# Nanobody substitutions against holo-[acyl-carrier-protein] synthase

The target, a bacterial holo-[acyl-carrier-protein] synthase: MILGLGLDVAEIPRIRDSLARFGERFIRRVLTEAEAAGMPANDPASYVAARFAAKEAAAKALGTGFAQGVTQTSIEVVNLPSGAPQLRLHGKALEIASAMGVEKMHISLTHGRDIAAATVILEGAA

The starting nanobody: QVQLVESGGGLVQAEGSLRLSCLVSGDLFSTSILGWYRQAPGKQREFVARIANEDNTKYADSVRGRFTISKDNSKKTLYLQMGSLQPEDTAVYYCRLFLHRDYWGQGTQVTVSS

The site on the target spans a strand (Leu87 to His90), a helix (Leu94 to Ala99), a short loop (Gly101, Val102) and another strand (Glu103 to Met105). Initially, the binder's CDR1 lies against Arg88, His90 and Ser98, its CDR2 hydrogen-bonds to the helix, and its CDR3 reaches both strands. Numbering is sequential along each chain, with no antibody scheme.

Every structure and binding effect here is computed by a prediction model rather than measured. Each variant is built on and compared with the reference, the best design so far. Substitutions come in pairs, so explanations for either one are inferences.

## 1. Binder positions 31 and 33

For tyrosine in place of Thr31 and valine in place of Ile33, the model expects binding to fall. In the reference, these CDR1 residues rest on the target, Thr31 against Arg88 and His90, and Ile33 against Ser98. The variant has no reliable pose, so neither substitution can be singled out.

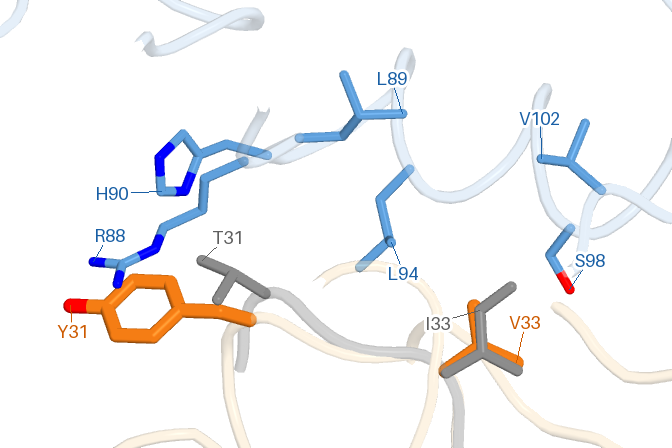
Tyr31 and Val33 near target Arg88, His90 and Ser98, with old side chains gray, new ones orange and target residues blue. The close-ups each come from a single predicted structure, whose polar contacts are dashed; the text counts only contacts that most of the models share.

## 2. Binder positions 31 and 32

With proline in place of Thr31 and tyrosine in place of Ser32, the predicted complex seems more loosely bound. Ser32 only grazes target Leu94 in the reference, and the variant's placement is uncertain. Proline's rigidity or tyrosine's bulk may disturb CDR1.

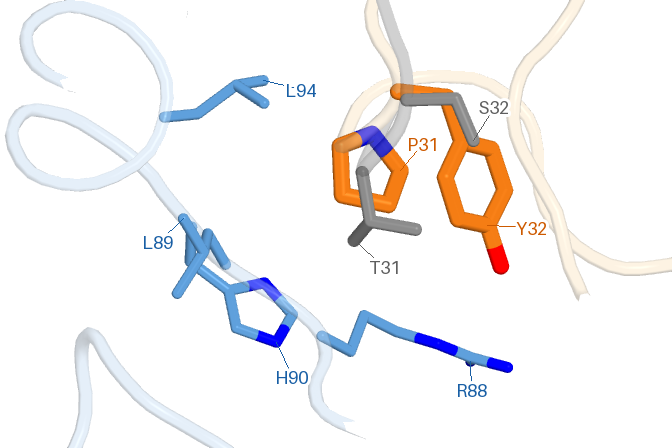
Pro31 and Tyr32, overlaid on the reference pose, near target Arg88, His90 and Leu94.

## 3. Binder positions 52 and 98

Valine in place of Ala52 and leucine in place of Phe98 produce tighter predicted binding. In CDR2, alanine hardly reaches the target helix, whereas valine sits against Leu94 and Glu95, plausibly filling spare room. Leu98 keeps phenylalanine's contact with target Glu103.

Elsewhere, binder Asp102 gains a salt bridge to target Lys104, while binder His100 loses its hydrogen bond to target Leu87's backbone. Both substitutions carry forward.

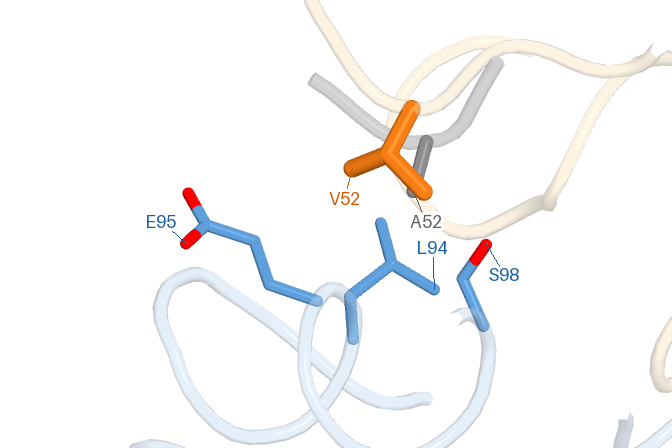
Valine in place of Ala52, beside target Leu94, Glu95 and Ser98.

## 4. Binder positions 27 and 99

Incorporating leucine in place of Asp27 and arginine in place of Leu99 is predicted to reduce affinity sharply. Asp27 has no lasting target contact, but Leu99, in CDR3, nestles against target Val102, Glu103 and Met105 and pairs backbones with Glu103. No dependable pose emerges, perhaps because a long, charged side chain suits this largely greasy patch poorly.

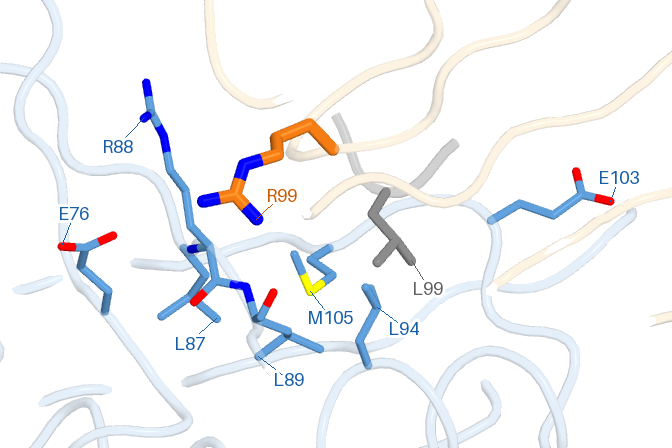
Arg99, overlaid on the reference pose, near target Leu94, Glu103 and Met105.

## 5. Binder positions 56 and 99

For serine in place of Asn56 and tyrosine in place of Leu99, the computed call is strongly unfavorable. The model cannot place this variant confidently. Serine may fall short of target Glu95, which Asn56 touches, and tyrosine may be too large for leucine's spot.

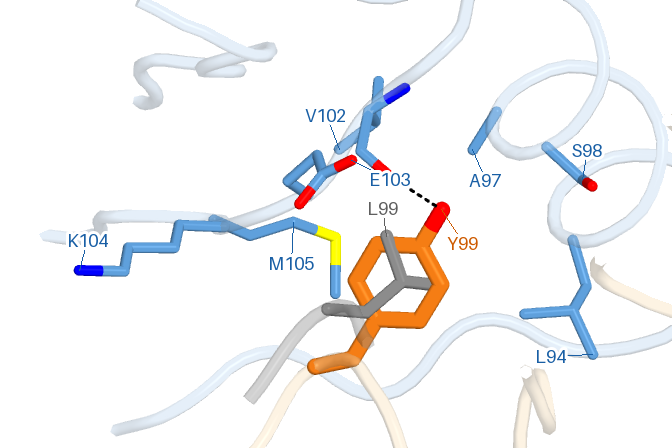
Tyrosine in place of Leu99, near target Val102, Glu103 and Met105.

## 6. Binder positions 32 and 102

For proline in place of Ser32 and tyrosine in place of Asp102, the model expects binding to fall steeply. The pose is again uncertain. Tyrosine cannot reproduce the salt bridge from CDR3's Asp102 to target Lys104, and proline may distort CDR1.

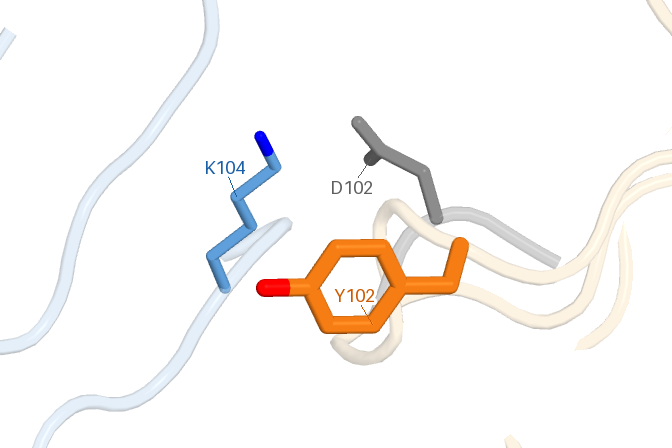
Tyr102, overlaid on the reference pose, near target Lys104.

## 7. Binder positions 28 and 33

With tyrosine in place of Leu28 and leucine in place of Ile33, the modelled complex seems more loosely bound. Leu28 leans on target Arg88, whereas tyrosine only brushes Gln86 and Arg88. Leu33 adds target Leu94 to its Ser98 contact, but the salt bridge to target Lys104 disappears. The losses apparently outweigh the gain.

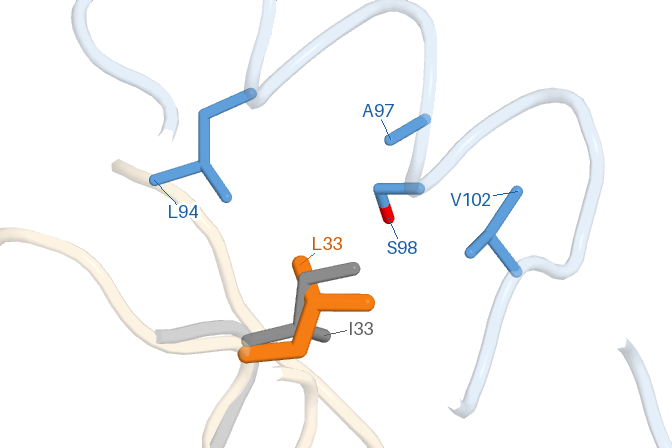
Leucine in place of Ile33, beside target Leu94 and Ser98.

## 8. Binder positions 33 and 58

Valine in place of Ile33 and isoleucine in place of Lys58 produce tighter predicted binding. Val33 meets target Leu94 as well as Ser98. Ile58, in CDR2, skims target Ser98 and Ala99, where lysine had no steady contact. The binder's framework Tyr37 also gains a hydrogen bond to target Glu103.

Both substitutions carry forward. Val33 also appears in variant 1, so its partner or the surrounding sequence probably matters.

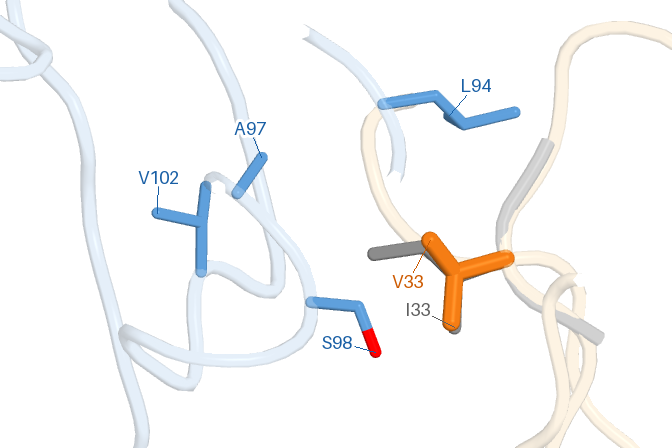
Valine in place of Ile33, beside target Leu94, Ala97 and Ser98.

## 9. Binder positions 99 and 100

Incorporating valine in place of Leu99 and asparagine in place of His100 is expected to boost affinity. Val99 keeps the backbone pairing with target Glu103 and settles against Leu94, Val102 and Met105. Where His100 made only glancing contact, Asn100 rests on target Arg88 and hydrogen-bonds to it and to Leu89's backbone.

Binder Arg50 trades its bond to target Ser98 for one to Val102's backbone and a salt bridge with Glu103. The smaller side chains may let the binder seat better. Both carry forward.

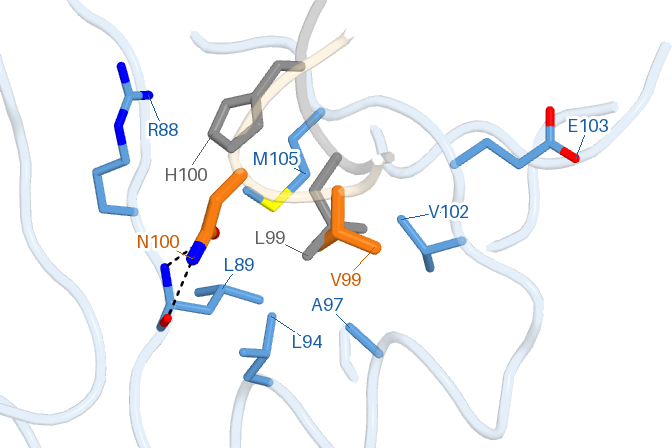
Val99 and Asn100 among target Arg88, Leu89, Leu94, Val102 and Met105.

## 10. Binder positions 31 and 101

For glutamate in place of Thr31 and tyrosine in place of Arg101, the computed call is favorable. Thr31 by now only grazes target Leu94, while glutamate hydrogen-bonds to target His90. In CDR3, Arg101 holds a positive charge beside target Arg88. Tyrosine keeps that contact and adds a hydrogen bond, presumably relieving repulsion too. This becomes the reference.

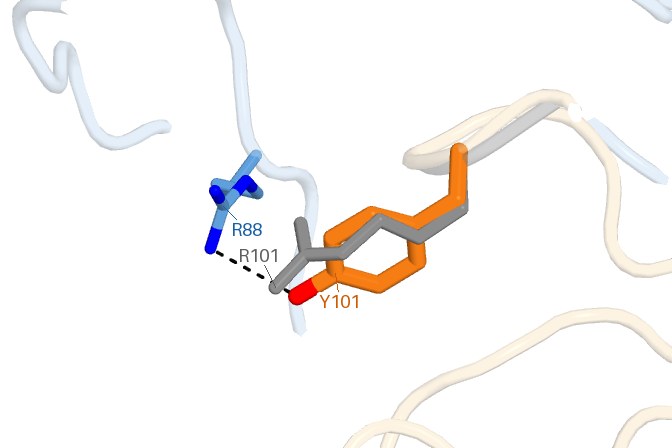
Tyrosine in place of Arg101, beside target Arg88.

## 11. Binder positions 101 and 102

For asparagine in place of Tyr101 and isoleucine in place of Asp102, the model expects binding to drop substantially. Asparagine loses steady contact with the target, probably lacking tyrosine's reach to Arg88. Isoleucine touches target Lys104 but cannot pair with its charge.

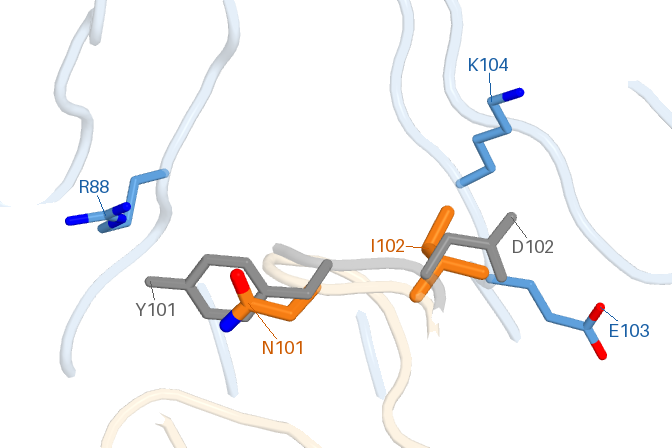
Asn101 and Ile102 near target Arg88, Glu103 and Lys104.

## 12. Binder positions 99 and 101

With phenylalanine in place of Val99 and threonine in place of Tyr101, the predicted complex seems far more loosely bound. Phenylalanine keeps the backbone pairing and touches more of the target, including Leu89 and Ala97. However, threonine lets go of target Arg88, and binder Arg50 loses its salt bridge to Glu103. Broader contact need not mean a better fit.

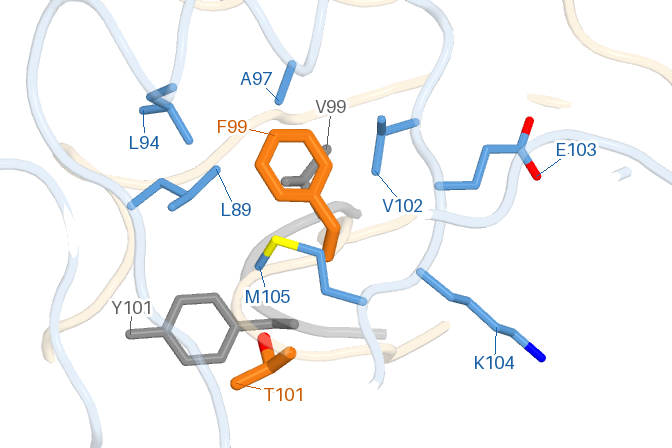
Phe99 and Thr101, with target Leu89, Leu94, Val102, Glu103 and Met105.

## 13. Binder positions 33 and 101

Phenylalanine in place of Val33 and aspartate in place of Tyr101 produce much weaker predicted binding, with no trustworthy pose. The ring may crowd target Leu94 and Ser98. Aspartate complements target Arg88 in charge but may be too short to replace tyrosine.

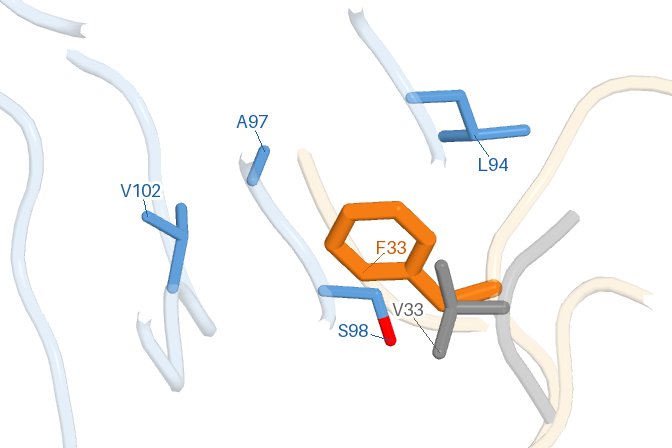
Phenylalanine in place of Val33, near target Leu94 and Ser98.

## 14. Binder positions 52 and 100

Incorporating phenylalanine in place of Val52 and tyrosine in place of Asn100 is predicted to reduce affinity greatly. The model settles on no convincing arrangement. Either ring could be oversized, one where Val52 meets target Glu95, the other where Asn100 bonds to target Leu89's backbone.

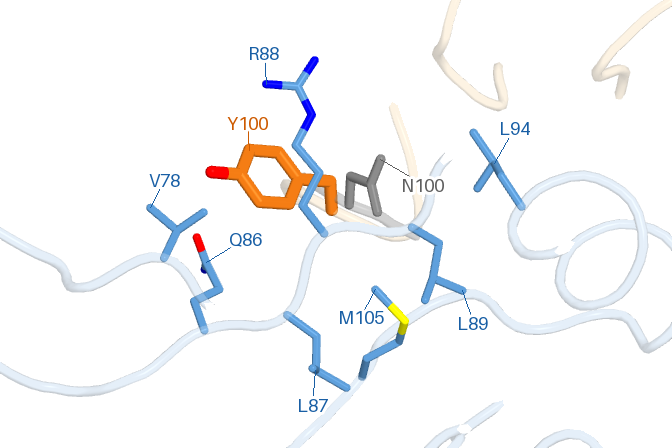
Tyrosine in place of Asn100, near target Leu87, Arg88 and Leu89.

## 15. Binder positions 58 and 100

For threonine in place of Ile58 and leucine in place of Asn100, the computed call is strongly unfavorable. Threonine loses isoleucine's light touch on the target helix. Leucine still lies against target Arg88, but its nonpolar side chain cannot bond to Leu89's backbone, a likely cost. Binder Arg50 also shifts from target Val102 back to Ser98.

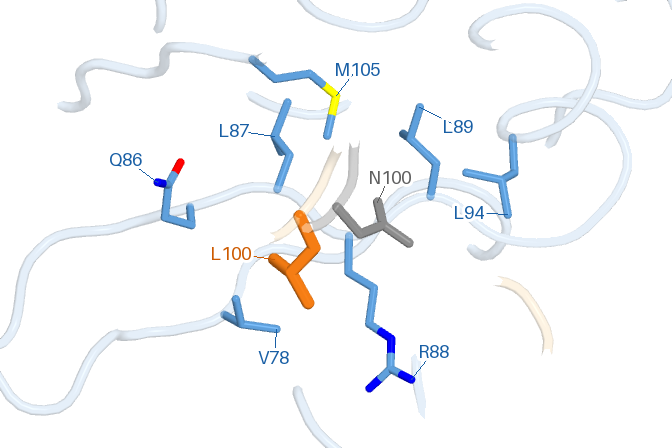
Leucine in place of Asn100, beside target Arg88 and Leu89.

## 16. Binder positions 32 and 100

For asparagine in place of Ser32 and histidine in place of Asn100, the model expects binding roughly to hold. Asn32, like serine, makes only faint contact. Histidine preserves the hydrogen bond to target Leu89's backbone and lies against Arg88, Leu89 and Leu94, suggesting that this bond matters more than which residue supplies it. The reference stays.

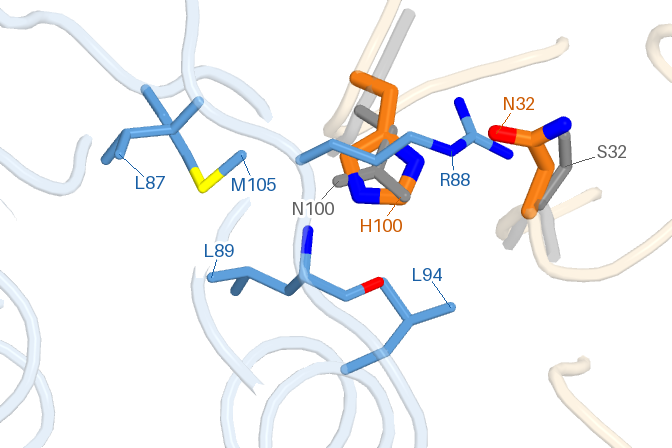
Asn32 and His100 near target Arg88, Leu89 and Leu94.

## What this target wants from a binder

The best design is variant 10, which has a confidently modelled interface and is predicted to bind far better than the start: QVQLVESGGGLVQAEGSLRLSCLVSGDLFSESVLGWYRQAPGKQREFVARIVNEDNTIYADSVRGRFTISKDNSKKTLYLQMGSLQPEDTAVYYCRLLVNYDYWGQGTQVTVSS

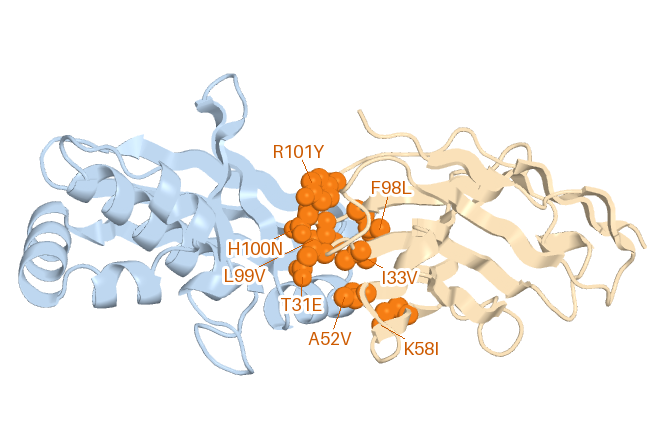
The final complex, with the target pale blue, the binder pale orange and side chains that differ from the start as orange spheres.

In CDR3, the predictions favor a compact hydrophobic residue at 99 against target Leu94, Val102 and Met105, with its backbone paired to Glu103. Position 100 suits asparagine or histidine, donating a hydrogen bond to target Leu89's backbone. Tyrosine at 101 engages target Arg88, and aspartate at 102 pairs with target Lys104.

Around that core, they favor valines at 33 and 52 against the target helix and glutamate at 31 facing target His90. Binder Tyr37, Arg50, Arg96 and Leu98 surround target Glu103, while Asn53 and Asn56 hydrogen-bond to target Glu95.

The predictions argue against large aromatics at binder positions 33, 52 and 99, arginine at 99, leucine or tyrosine at 100, short side chains at 101, loss of the acid at 102, and proline or tyrosine at 31 and 32. Each of these preferences rests on paired substitutions, so none is established alone.